# Nanobody variants against a nucleotidyltransferase family protein

The target, a nucleotidyltransferase family protein: MSIIAQLPLHLQLTHLRDVLSTNPTLVAVIHRAALLGLPNWYLAAGSLSQTIWNNVSGMPSDTGISDYDLVYHDASDLSYDAEDKRIQAGRALFADLGVDVEIRNQARVHLWYEQKHGVSCPPHGSTEAGIDSWISTSAMLGVRLESDGQWTVYAPRGLSDFFNMVARPNAVLGTREAYEKKARRWKRIWPKLQVEPWPASRKVSATFGLPEESASQSPVEISSQSR

The starting nanobody: QVQLVETGGGLVQPGGSLRLSCAASGFPIIFYKMGWARQVPGKGLEWVSRISEQGVTFYQDSVKGRFTISRDNAKSTVYLQMNSLKPEDTAVYYCAKMEGKDLGPNDLWGQGTQVTVSS

Folding the sequences together gives this model.
Amino acid sequence: MSIIAQLPLHLQLTHLRDVLSTNPTLVAVIHRAALLGLPNWYLAAGSLSQTIWNNVSGMPSDTGISDYDLVYHDASDLSYDAEDKRIQAGRALFADLGVDVEIRNQARVHLWYEQKHGVSCPPHGSTEAGIDSWISTSAMLGVRLESDGQWTVYAPRGLSDFFNMVARPNAVLGTREAYEKKARRWKRIWPKLQVEPWPASRKVSATFGLPEESASQSPVEISSQSR
Amino acid sequence: QVQLVETGGGLVQPGGSLRLSCAASGFPIIFYKMGWARQVPGKGLEWVSRISEQGVTFYQDSVKGRFTISRDNAKSTVYLQMNSLKPEDTAVYYCAKMEGKDLGPNDLWGQGTQVTVSS
């Protein structure tokens, strides 16, 4: 078990920014993303967990990371064209980074989710609700740069699993097959990753709590450490 | 039912251009990363280009600046515009529906189209 994983959440949050900052592409994405004016946005999911896994494993910071997920929530215009304008602005803004920065309005997920994944998806009321529905706890982490230079962190399942290299299923949406496919790719790249099995015929609520100290039900701001 | 069909290959002089098309059927390409790879005679399969769901493009160094990948989701088609062709570009070109973030053996591949660059 990692030393960081054993600390109280507020100390883990201090280390989180330092660890994520070891990936200069991640830092560039988060700083540029702040320029897009996206409502209620996070840089989230696999790019964050994989940066942490690389750091814990002593591997190059960008090992296995080709996608950066930038999520936001805007229910004022659910048309594809409204989302696409933001996608095209992001394409221009991130063009020189050599990575795919994917931009997704969480308010639109229910309009396409079933066609892509074969299961129905209720409308998300917030960006956090979208994050809460993701297929693995290893994806359930988001960070945002605020105008004062602080990071806001959303970690509904806490941070210990990330630093311990543990991935658990979140059977709110998605399927066993989709989870196992992702897990096989992760184990190939990070052999130390401990992957918990998909539950038998049981759904786990995304809001089912951790101890108050180890979980955040609301975003938490953290200060810059060395910027 | 699910398939990819490449067209547009042929014989072209060095410095010439070709446009390859990859017609997809049985699935909506809008949800998937798509890519091109090539089999050079006497060598293994090597990636050429890929394009994300949102249109972000990537190229092998040897084709960067000469080749352009694009997608038309409404027509379920991916394109590879190949300019300034060189003899070393001679290969069978394959289109792929990517299962992950990189081209690999578990992707869905087409049957290929031959490109020959010769004077």
């Amino acid at each position: 078990m990692s030393i960081i994983a054993q600390l109280p959440l507020h100390l883990q949050l201090t280390h989180l920014r330092d660890v994520l900052s070891t990936n200069p592409t991640l830092v560039a994405v988060i700083h540029r993303a702040a320029l897009l004016g996206l409502p209620n946005w996070y840089l989230a999911a696999g790019s964050l967990s994989q940066t942490i896994w690389n750091n814990v494993s002593g591997m190059p910071s960008d090992t296995g990371i080709s996608d950066y997920d930038l999520v936001y929530h805007d229910a004022s215009d659910l048309s594809y064209d409204a989302e696409d304008k933001r996608i095209q602005a992001g394409r221009a803004l991130f063009a020189d980074l050599g990575v795919d920065v994917e931009i997704r309005n969480q308010a639109r997920v229910h309009l396409w989710y079933e066609q892509k994944h074969g299961v129905s998806c209720p409308p998300h009321g917030s960006t956090e609700a979208g994050i809460d529905s993701w297929i693995s706890t290893s994806a359930m982490l988001g960070v945002r740069l605020e105008s004062d230079g602080q990071w806001t962190v959303y970690a509904p399942r806490g941070l210990s699993d990330f630093f311990n290299m543990v991935a658990r299923p979140n059977a709110v949406l998605g399927t066993r097959e989709a989870y196992e496919k992702k897990a096989r790719r992760w184990k190939r790249i990070w052999p130390k990753l401990q992957v918990e099995p998909w539950p038998a015929s049981r759904k786990v609520s995304a809001t089912f709590g951790l101890p108050e100290e180890s979980a955040s039900q609301s975003p938490v701001e953290i200060s810059s450490q060395s910027r | 039912q699910v398939q990819l069909v490449e067209t547009g290959g042929g014989l072209v002089q060095p410095g010439g251009s070709l446009r390859l098309s990859c017609a997809a059927s049985g699935f909506p390409i809008i949800f998937y990363k798509m890519g091109w790879a090539r089999q050079v005679p006497g060598k293994g399969l090597e990636w050429v280009s890929r394009i994300s769901e949102q249109g972000v493009t990537f190229y092998q160094d040897s084709v960067k600046g000469r080749f352009t990948i694009s997608r038309d989701n409404a027509k379920s088609t991916v394109y590879l515009q190949m300019n300034s062709l060189k003899p070393e570009d001679t290969a069978v070109y394959y289109c792929a529906k990517m299962e992950g973030k990189d081209l690999g053996p578990n992707d869905l591949w087409g049957q290929g189209t031959q490109v020959t660059v010769s004077s």

Residues are numbered sequentially along each chain, not by an antibody scheme. All structures and binding effects were computed rather than measured.

The site had three parts. The binder's CDR1 lay against a target helix bearing W112, Q115 and K116. CDR2 met the target strand from D100 to R104, where D100 and E102 formed an acidic patch with D67 from a nearby loop. CDR3 faced a basic helical surface carrying target K181, R184, R185 and R188.

## Design 1: G104D

Binder G104, in CDR3, had no steady contact with the target. With G104D installed, the nanobody was predicted to be a better binder than the start, and it became the current lead.

The aspartate rested against target R188 and formed a salt bridge with it. That pairing probably outweighed the salt bridges lost between binder K33 and target D100 and between binder E99 and target K181.

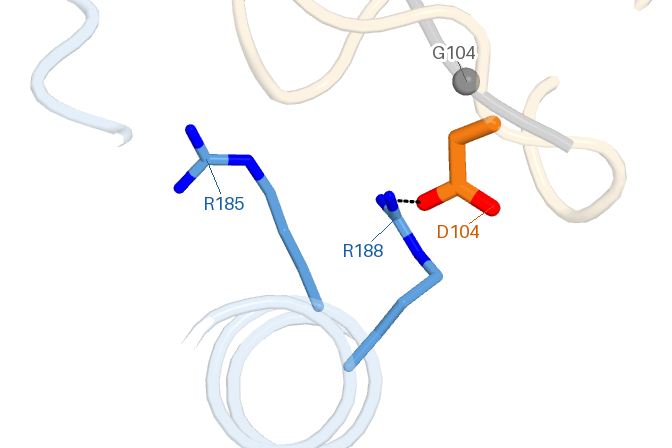
G104D near target R185 and R188, with the old binder laid onto the new pose, the old side chain gray, the new one orange and target residues blue. In every panel, a dashed line is a polar contact in that particular model; the description keeps to bonds found in a majority of the models.

## Design 2: F31W

Binder F31, in CDR1, nestled against target W112, Q115 and K116. Introducing F31W compromised the predicted affinity, so phenylalanine stayed.

Tryptophan kept those neighbors and added a backbone hydrogen bond to target K116, but binder Y32 lost contact with K116, as did binder E99 with target R185. The larger ring may have disturbed the surrounding fit.

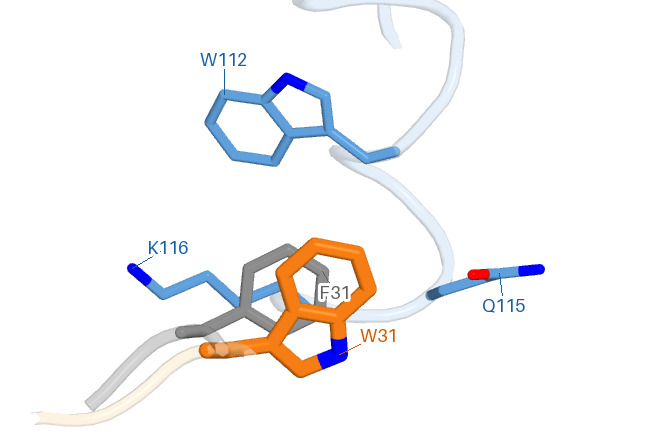
F31W beside target W112, Q115 and K116.

## Design 3: E53S

Binder E53, in CDR2, held its negative charge near target D67, D100 and E102. Modelled against the target, E53S showed a gain in affinity and was carried forward.

Serine hydrogen-bonded to target E102 and R104. The likely benefit was relief of charge repulsion, with a small hydroxyl now engaging the acidic patch.

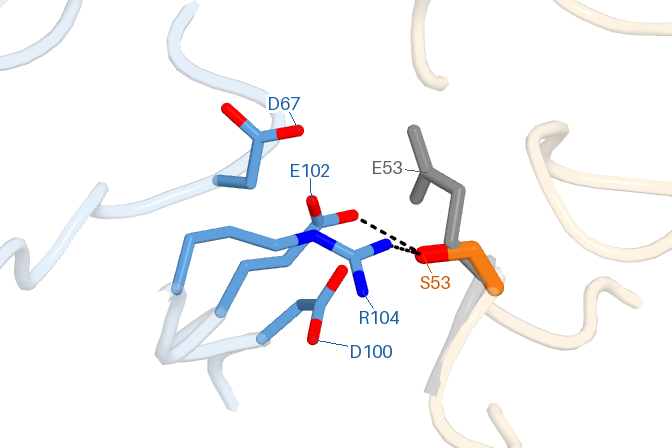
E53S among target D67, D100, E102 and R104.

## Design 4: Q54W

Binder Q54, in CDR2, lay against target I87 and E102, hydrogen-bonded to the backbone of target I103, and bonded through its own backbone to target R91. Between Q54W and the current lead, predicted binding favored the lead by a wide margin.

Of those contacts, tryptophan retained only the packing with I87. Its bulky ring apparently could not replace an amide suited to the strand's backbone.

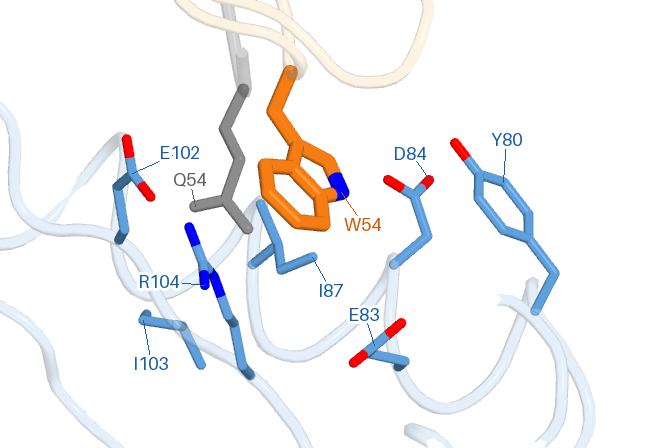
Q54W with target residues including I87, E102 and I103.

## Design 5: F58Y

Binder F58, in CDR2, covered target G98, V99 and D100. For F58Y, binding was expected to fall sharply, and the mutation was dropped.

Tyrosine kept the packing and added hydrogen bonds to the target's V99 and D100 backbone and D100 side chain, while binder S52 lost its bond to D100. These contacts do not explain so large a loss, though stripping water from the hydroxyl may have been costly.

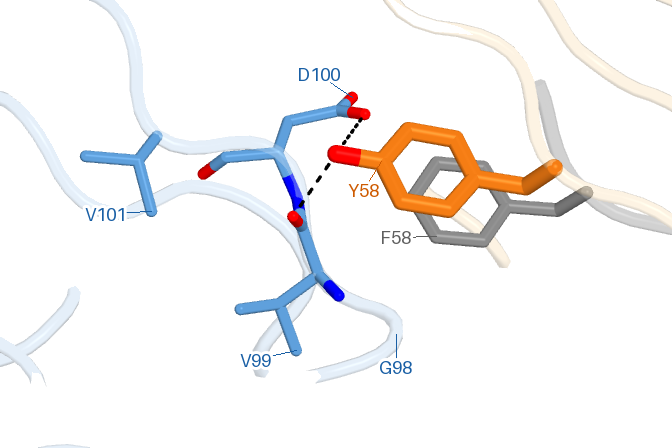
F58Y beside target G98, V99, D100 and V101.

## Design 6: D102A

Binder D102, in CDR3, only grazed target R185 and I189. The nanobody with D102A was a weaker predicted binder than the current lead, so aspartate remained.

Alanine made no steady contact. The contacts offer little explanation, but the acid may have supplied longer-range attraction to the basic helix.

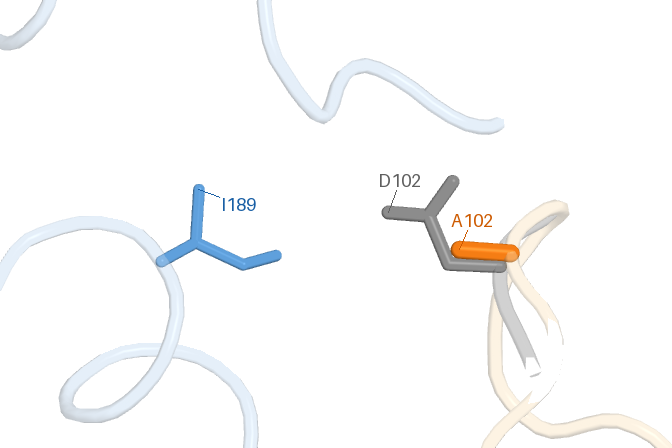
D102A near target I189.

## Design 7: N106S

Binder N106, in CDR3, lightly brushed target K181 and R184. With N106S in place, the model gave a roughly equivalent binder, and the lead was unchanged.

Serine made a backbone hydrogen bond to target K181, and binder K101 made one to target S66, while binder S52 let go of target D100. The gains and losses may have cancelled.

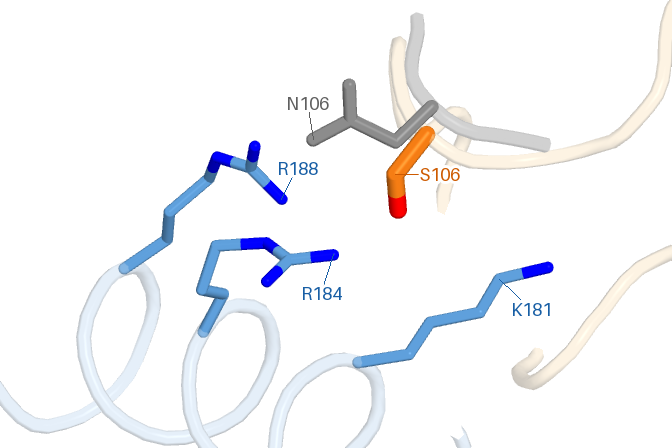
N106S near target K181, R184 and R188.

## Design 8: S53T

Binder S53 hydrogen-bonded to target E102 and R104. Introduced into the lead, S53T left the computed affinity about the same and was not kept.

Threonine made the same bonds, although binder S52 lost its bond to target D100. Either small, neutral hydroxyl side chain seemed to suit this position.

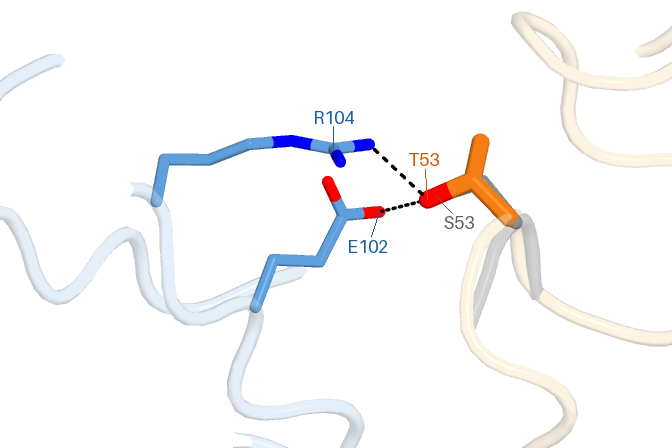
S53T beside target E102 and R104.

## Design 9: G100A

Binder G100, in CDR3, had only marginal contact with target S66 and R185. Variant G100A showed essentially no change in predicted affinity, so glycine stayed.

Alanine leaned on target R185, and contacts appeared between binder V56 and target R91 and between binder K101 and target S66. There was apparently room for a methyl group but little to gain from it.

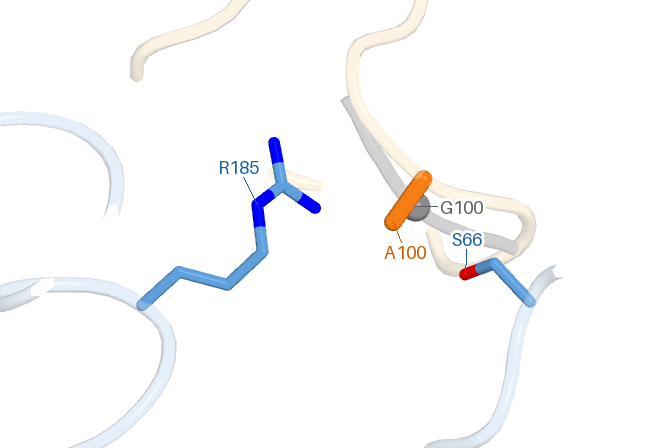
G100A near target S66 and R185.

## Design 10: S52M

Binder S52, in CDR2, touched and hydrogen-bonded to target D100. S52M against the current lead was a near tie in predicted binding, and serine was retained.

Methionine kept the contact without the hydrogen bond. Changes elsewhere, including a salt bridge from binder D102 to target R185, may have compensated.

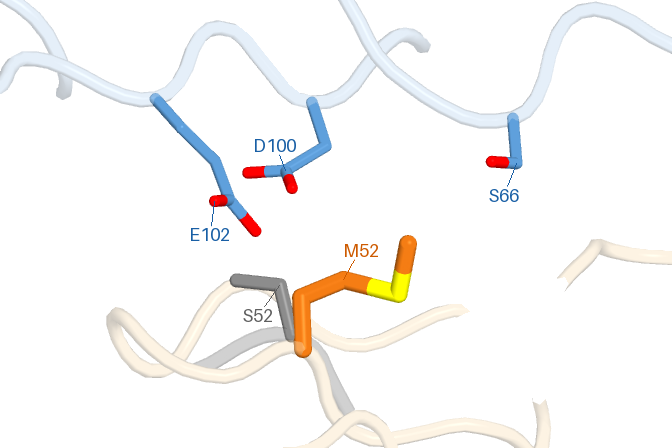
S52M near target S66, D100 and E102.

## Design 11: N106D

Binder N106 still sat at the fringe of target K181 and R184. For N106D, the model expected binding to rise, and this design became the current lead.

Aspartate pressed against target K181 and formed salt bridges with R184 and R188, while binder P105 settled onto target R188. Since neutral serine had made little difference here, the negative charge was the probable cause.

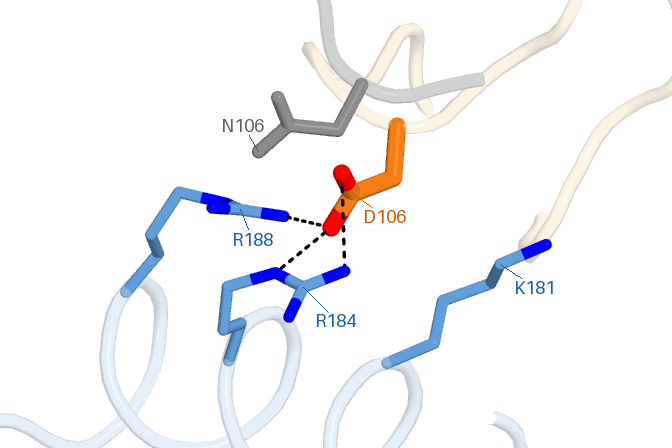
N106D near target K181, R184 and R188.

## Design 12: D106W

Binder D106 touched target K181 and paired with target R184 and R188. The nanobody with D106W was a weaker binder in the model, so aspartate stayed.

Tryptophan lay against target R184, but the salt bridges were gone. Aromatic surface seemed a poor substitute for complementary charge.

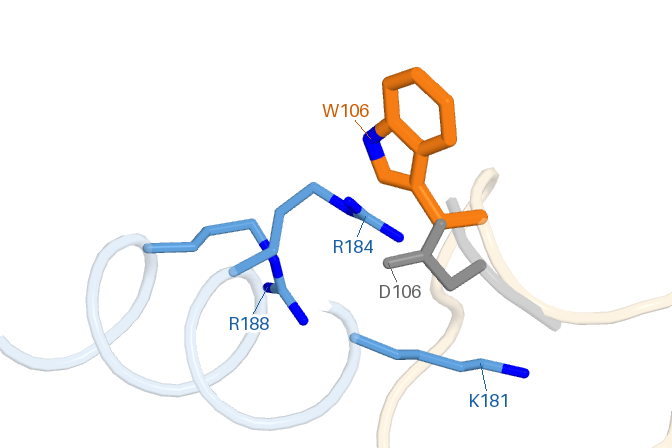
D106W near target K181, R184 and R188.

## Design 13: Q54V

In the current lead, binder Q54 contacted target I87 and E102 and hydrogen-bonded to the I103 backbone. With Q54V installed, the nanobody was predicted to be far inferior, and glutamine was kept.

Valine touched target I87 and made a backbone hydrogen bond to target R91. Like tryptophan, it lost target E102 and I103, suggesting that glutamine's hold on the strand mattered more than size alone.

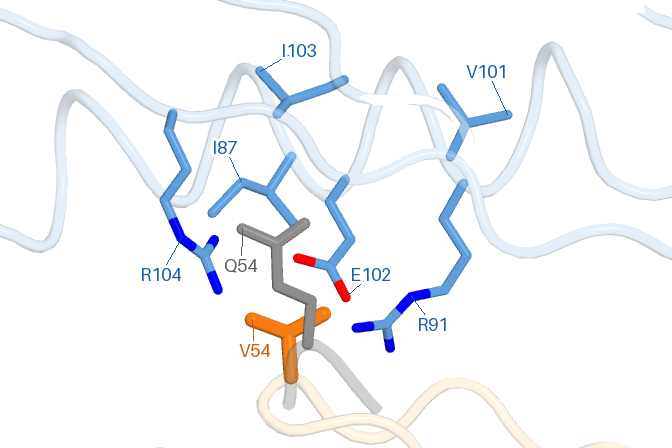
Q54V with target residues including I87, R91, E102 and I103.

## Design 14: F58W

Binder F58 now rested on target V99 and D100. Introducing F58W reduced the predicted affinity, leaving the lead unchanged.

Tryptophan found no steady target contact. Taken with the tyrosine result, this suggested a surface that fitted a plain phenyl ring better than a larger, more polar one.

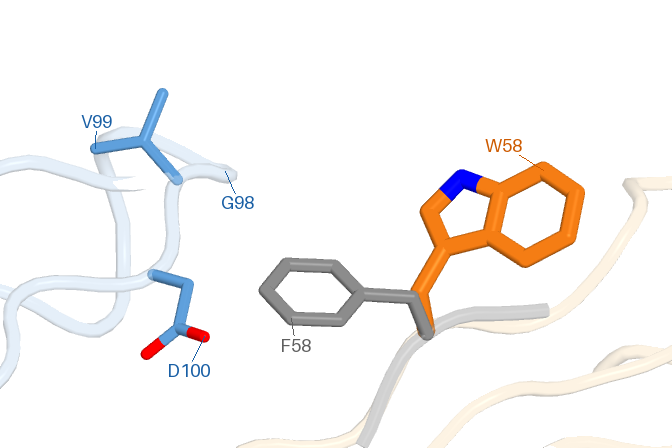
F58W beside target G98, V99 and D100.

## The best design and what the target wants

The best design overall was E53S+G104D+N106D: QVQLVETGGGLVQPGGSLRLSCAASGFPIIFYKMGWARQVPGKGLEWVSRISSQGVTFYQDSVKGRFTISRDNAKSTVYLQMNSLKPEDTAVYYCAKMEGKDLDPDDLWGQGTQVTVSS

It was predicted to bind far better than the start, and its interface was modelled with confidence.

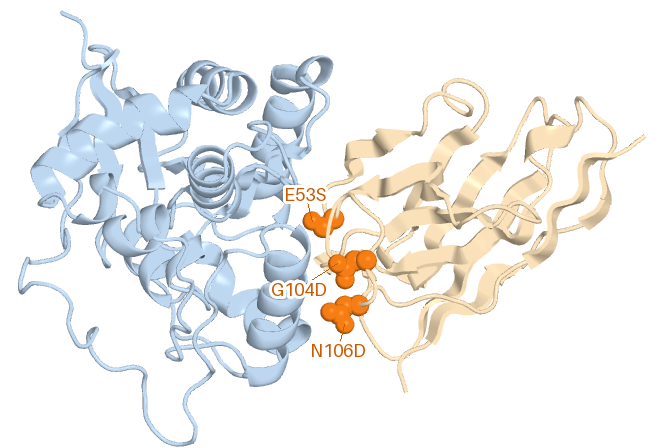
The whole final complex, with the target pale blue, the binder pale orange and the side chains of E53S+G104D+N106D as orange spheres.

The predictions favored matching the binder's charge to each part of the site. In CDR3, that meant aspartates at 104 and 106 facing target R184 and R188, with binder D102 retained. In CDR2, it meant a small neutral hydroxyl at 53, serine or threonine, rather than an acid beside the target's acidic patch.

They also favored keeping binder Q54 for the target's I103 backbone, F58 over target V99 and D100, and F31 against target W112, Q115 and K116. Binder positions 52 and 100 tolerated the mutations tried, without benefit. The changes to avoid were hydrophobic replacements at 54 and tyrosine at 58 above all, followed by tryptophan at 31, 58 or 106 and loss of the acid at 102.